# Designing a minibinder against molybdopterin adenylyltransferase

A leucine sits near the start of a helix in bacterial molybdopterin adenylyltransferase, right beside an aspartate and surrounded by mostly polar neighbours. That helix, a nearby strand and a few loops make up the site we are looking at.

The target sequence is: MINIKIGVVVASDRASAGLYADESGKAIEQVLSEYLLNPLEFVYRLLPDEQDLLEQTLIELSDRASCALIVTTGGTGPALRDVTPEATEAICSKMLPGFGELMRATSLKYVPTAILSRQSAGIRGSSLILNLPGKPKSIRECLEAVFPAIPYCIDLIGGPFLEANTQNIQVFRPKK

Our starting design, a 78-residue minibinder, is: SLEDFYSPEERASIERMAERRGVSPEEAYYYLYLFLRIQYYRSGGRDEELRAALEEFADLMPRFGTPEPAEAFRRLLQ

Every structure and outcome here comes from computation, so binding is predicted and never measured. We compare each mutant with the template, meaning the best design so far, and all changes are made in the binder.

## The target helix and neighbouring loops

We begin with S13H/P69T, which ranks better. In the binder's first helix, Ser13 hydrogen-bonds to target Gln56. Histidine keeps that bond, adds one to Glu55, and rests against both residues and Ile59. In the fourth helix, Thr69 preserves the proline's contact with target Arg81 while hydrogen-bonding to it and to Glu50. Both changes plausibly suit this polar surface, though we cannot divide the credit. This mutant becomes the template.

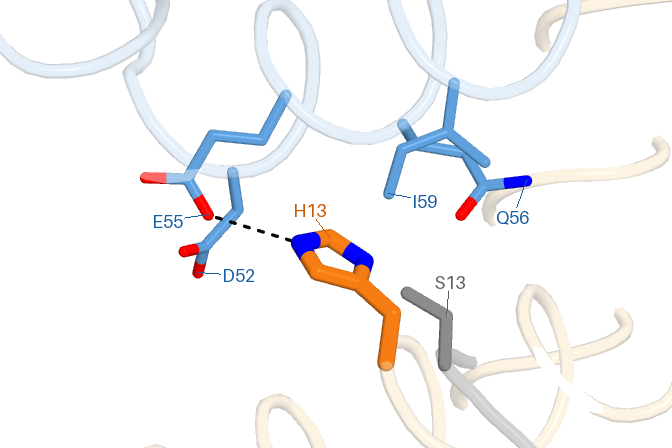
S13H beside target Asp52, Glu55, Gln56 and Ile59, with the old side chain gray, the new one orange and the target's residues blue. The close-ups each come from a single predicted structure, whose polar contacts are dashed; the text follows the consensus of the predictions, so the two can differ.

With F35M/T66L/L76G, the design ranks far better. Met35, in the second helix, covers target Leu47 and Leu53 as phenylalanine did, and its flexibility may give an easier fit. Loop residue 66 trades hydrogen bonds to target Glu50 and Arg81 for leucine packing against Glu50, while Gly76 nearly withdraws from target Ala17. Elsewhere, binder Arg21 gains a salt bridge to Glu50, and His13 loses touch with Gln56. These contacts do not readily explain so large a gain. We carry all three changes forward.

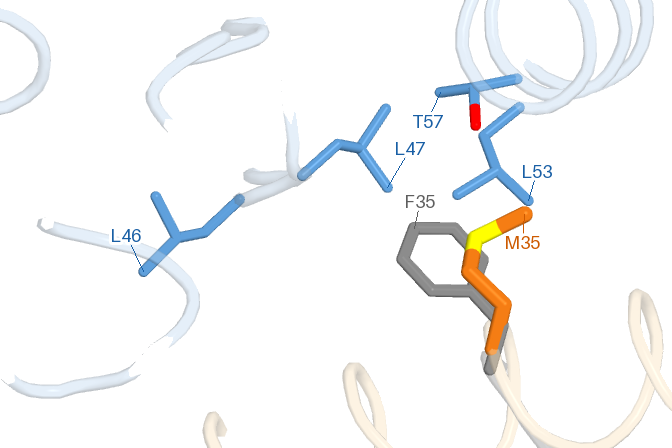
F35M with target Leu46, Leu47, Leu53 and Thr57.

Y6Q/E10D/T69K ranks far worse, and the model cannot place the binder reliably. In the template, Tyr6 only grazes the target, but Glu10 engages target Gln56, Ile59 and Arg64, and Thr69 hydrogen-bonds to Arg81. Aspartate may be too short for that job, and lysine may be repelled by Arg81. Both are guesses, and we keep the template.

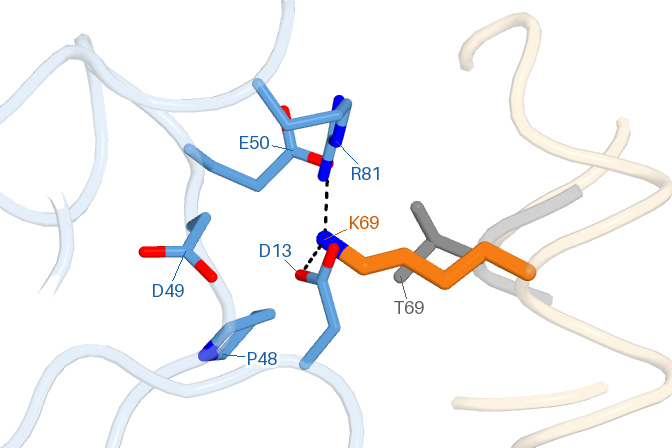
T69K near target Pro48, Glu50 and Arg81.

R20K/R42F/L66R also ranks far worse, again without a trustworthy binding mode. The template's Arg20 pairs with target Asp52, Arg42 lies against Leu46, and Leu66 against Glu50. Lysine keeps the charge at position 20 but shortens its reach, phenylalanine removes the polar end at 42, and arginine adds charge at 66. We cannot single out a cause, and all three are discarded.

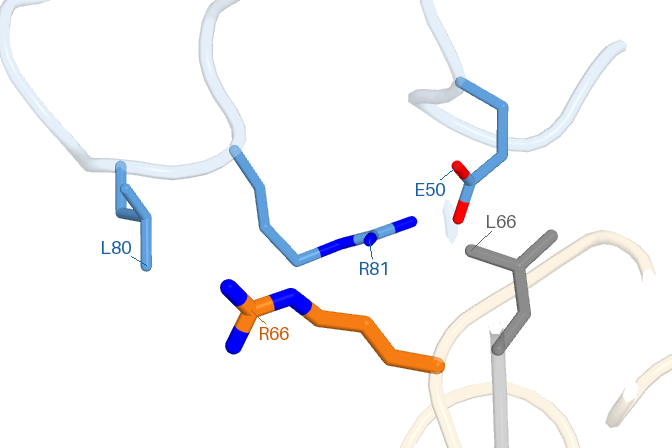
L66R near target Glu50, Leu80 and Arg81.

## The strand edge and the surface around Gln56

The pair E9A/Q39N ranks worse. Position 9 has no lasting target contact before or after. Asn39, in the second helix, still lies against target Arg45 and hydrogen-bonds to the backbone of Leu46, just as glutamine does. Binder Glu10 slips off Ile59, but the contacts offer little else to explain the drop. The template stays.

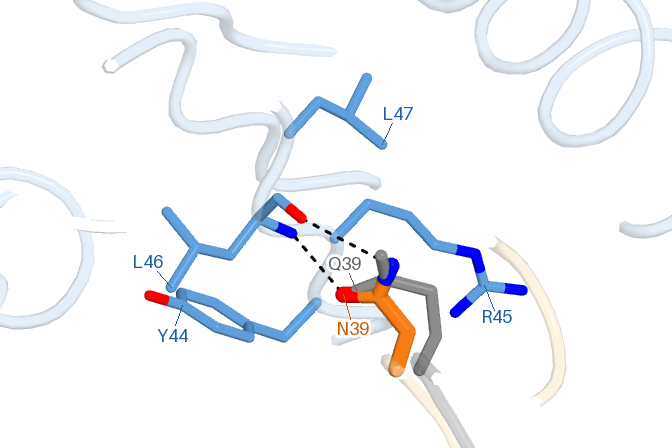
Q39N along target Tyr44, Arg45, Leu46 and Leu47.

I14T/R21K/L32F ranks better than the template. Where Ile14 simply leans on target Gln56, threonine hydrogen-bonds to it. Phe32 extends the leucine's contact with Gln56 across Asp52 and Leu53, and Lys21 keeps the salt bridge to Asp52 while giving up Glu50. Binder Glu10 loses its hydrogen bond to Gln56 but settles against that residue, Glu60 and Arg64. A broad ring beside a small polar partner may suit this mixed surface. We adopt all three.

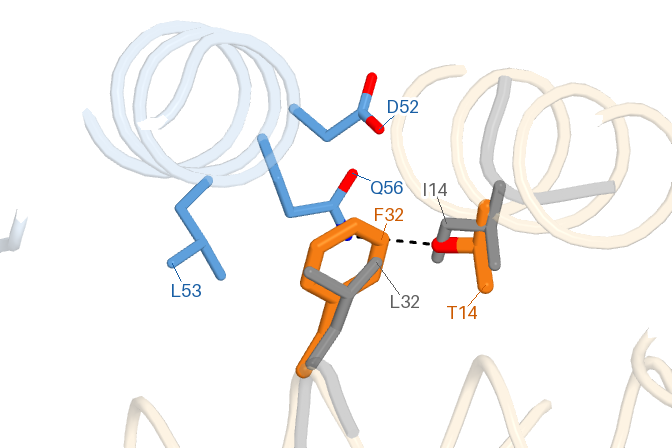
L32F and I14T with target Asp52, Leu53 and Gln56.

For Y6F/L54M, the result is another move up the ranking. Residue 6, in the opening loop, hardly touches the target with either ring. In the third helix, Met54 reaches target Ala17, where leucine makes no steady contact. Binder Arg42 also gains a hydrogen bond to the backbone of Leu46, although Phe5 eases away from Arg64. The new nonpolar contact may help, but it is not tested alone. This is our new template.

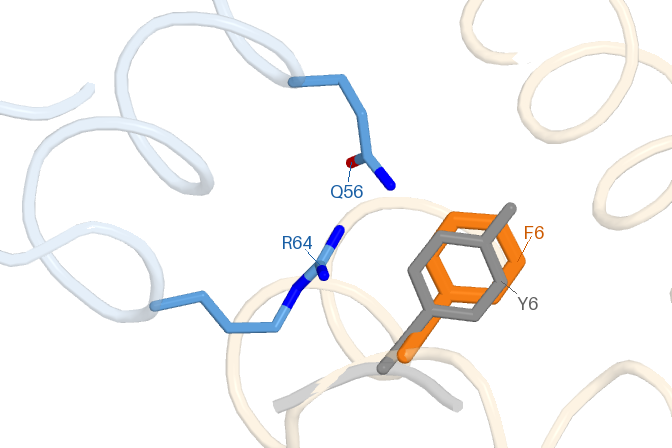
Y6F near target Gln56 and Arg64.

## The rim around Glu60 and Arg64

S7T/L36R ranks about the same. Thr7 turns a glancing contact with target Arg64 into closer packing. Leu36, in the second helix, only brushes the target, whereas arginine hydrogen-bonds to Gln56 but brings its positive charge near Arg64. The binder also loses the contacts of Lys21 with Asp52, Glu10 with Glu60, and Phe57 with Leu53. Gains and losses may cancel, and neither change is kept.

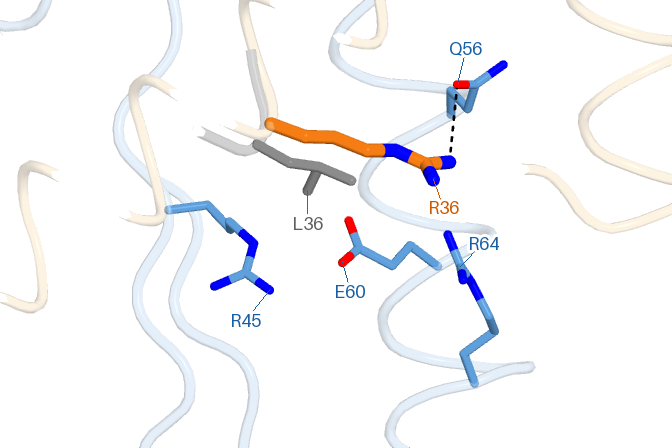
L36R among target Arg45, Gln56, Glu60 and Arg64.

Y29F/L36R likewise leaves the ranking essentially unchanged. Residue 29 has no steady target contact with or without its hydroxyl. Arg36 again bonds to target Gln56 while sitting near Arg64, and the same contacts disappear. We stay with the template.

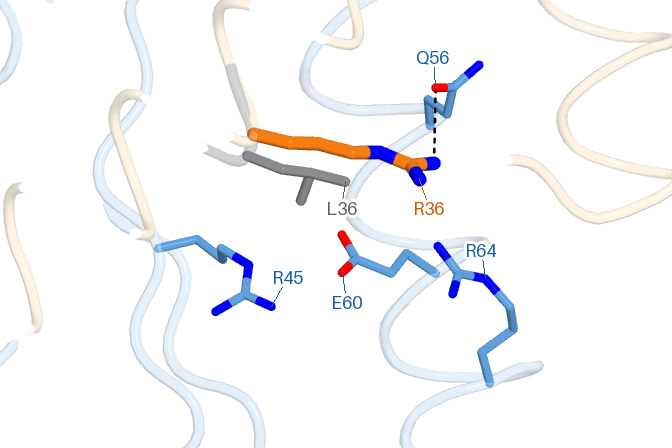
L36R, from Y29F/L36R, with target Arg45, Gln56, Glu60 and Arg64.

L36R/R37Q/E68A comes out level with the template. Neither position 37 nor 68 engages the target steadily, before or after, which may be why their charges are dispensable here. Arg36 repeats its trade, and nothing is carried forward.

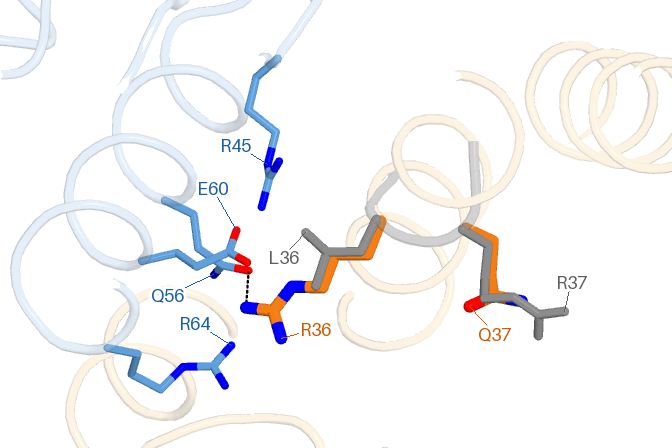
L36R and R37Q near target Arg45, Gln56, Glu60 and Arg64.

With L36R/Q39N/D59A, the ranking again holds steady, as does the template. Arg36 behaves as before, and position 59 stays clear of the target. Asn39 retains its contacts with target Arg45 and the Leu46 backbone, although binder Arg42 loses its own bond to that backbone. So asparagine, part of a worse mutant earlier, is tolerated in this setting.

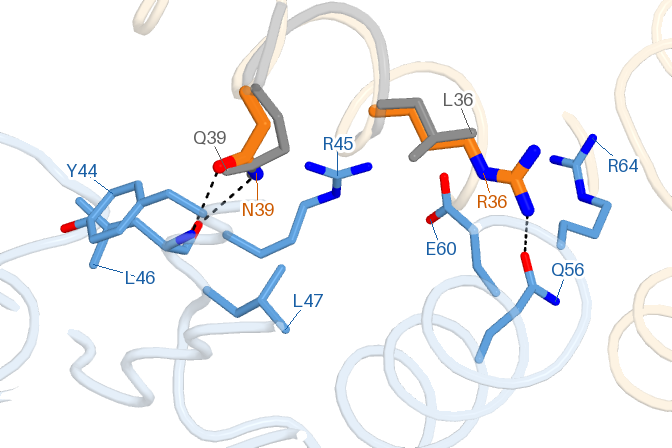
Q39N and L36R with target Arg45, Leu46, Gln56 and Arg64.

E9A/L36R ranks neither better nor worse. Both glutamate and alanine at position 9 merely skim target Ile59, Asp63 and Arg124. Arg36 sits near Arg64, this time without bonding to Gln56, and binder Lys21 again lets go of Asp52. Each half of E9A/Q39N has now been tolerated, so that earlier drop may depend on the pairing or the background. We keep the template.

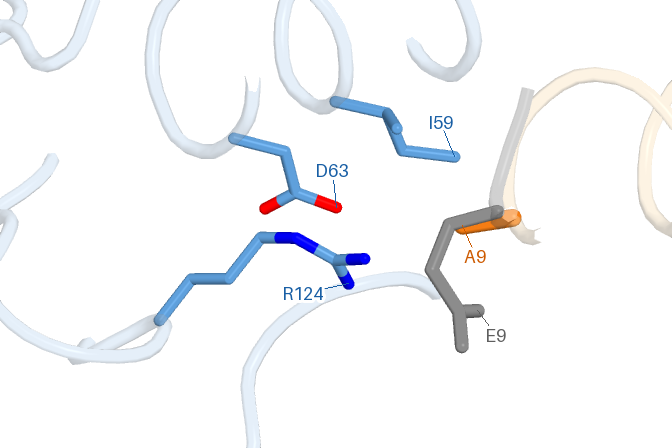
E9A near target Ile59, Asp63 and Arg124.

## The Leu53 patch and the adjoining strand

K21M/F32W/L66V ranks far worse, with no dependable placement on the target. Methionine cannot form Lys21's salt bridge to target Asp52, but the Arg36 mutants lose that bridge without falling. Tryptophan may be too bulky where Phe32 fits over Asp52, Leu53 and Gln56, or valine too short to reach Glu50. The cause remains open, and the mutant is set aside.

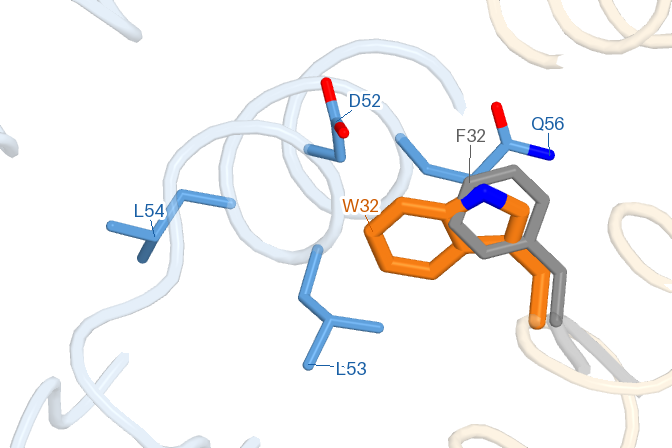
F32W, laid onto the earlier design's pose, with target Asp52, Leu53, Leu54 and Gln56.

L36R/Q39M/L66R ranks on a par with the template, which we retain. Arg36 again meets target Gln56 near Arg64. Met39 gives up the hydrogen bond to the Leu46 backbone and lies against Arg45 and Leu47, so that bond appears replaceable. Arg66 keeps the contact with Glu50 and adds a salt bridge, suggesting that it does not by itself explain the fall of R20K/R42F/L66R.

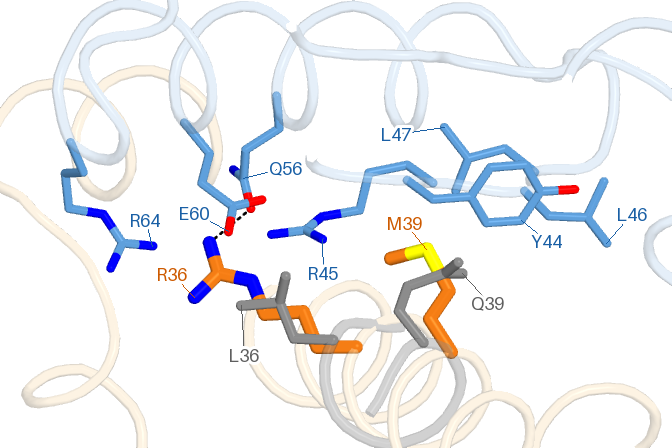
Q39M and L36R with target Arg45, Leu47, Gln56 and Arg64.

F5L/F6Y/Q39K ranks far worse and is dropped. Positions 5 and 6 only graze the target, before and after. Lys39 puts a positive charge against target Arg45, and both it and binder Arg42 lose their bonds to the Leu46 backbone. The Met39 mutant loses those bonds too and holds its rank, so repulsion is the likelier explanation, though the loop changes may contribute.

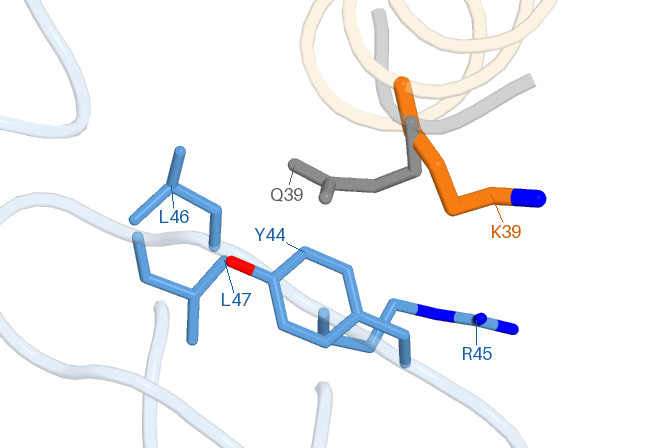
Q39K along target Tyr44, Arg45, Leu46 and Leu47.

## The whole interface

The best design is the template reached with Y6F/L54M. It ranks far better than the start, and its interface is predicted with confidence.

Its sequence is: SLEDFFSPEERAHTERMAERKGVSPEEAYYYFYLMLRIQYYRSGGRDEELRAAMEEFADLMPRFGLPETAEAFRRGLQ

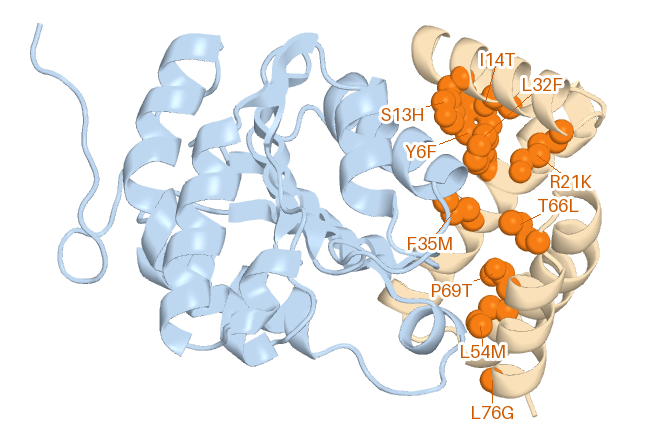
The final complex, with the target pale blue, the binder pale orange and side chains that differ from the start as orange spheres.

So what does this target want? The predictions favor nonpolar cover over target Leu47 and Leu53, supplied by binder Tyr31, Phe32, Met35 and Phe57, with Met54 and Phe73 against target Ala17. Around that, they favor matched polar partners: His13 and Thr14 at target Gln56, Glu10 at Arg64, positive side chains at 20 and 21 facing Asp52, and Thr69 between Glu50 and Arg81. Along the strand, they favor an uncharged residue at 39 and retain Arg42 beside the Leu46 backbone. Position 66 accepts leucine or arginine against target Glu50.

Arginine at 36 brings no predicted gain. The changes to be wary of are lysine facing target Arg45 or Arg81, a shorter acid at 10, loss of the arginines at 20 and 42, tryptophan at 32 and valine at 66. Each appears only alongside other changes, so these remain cautions drawn from the predictions.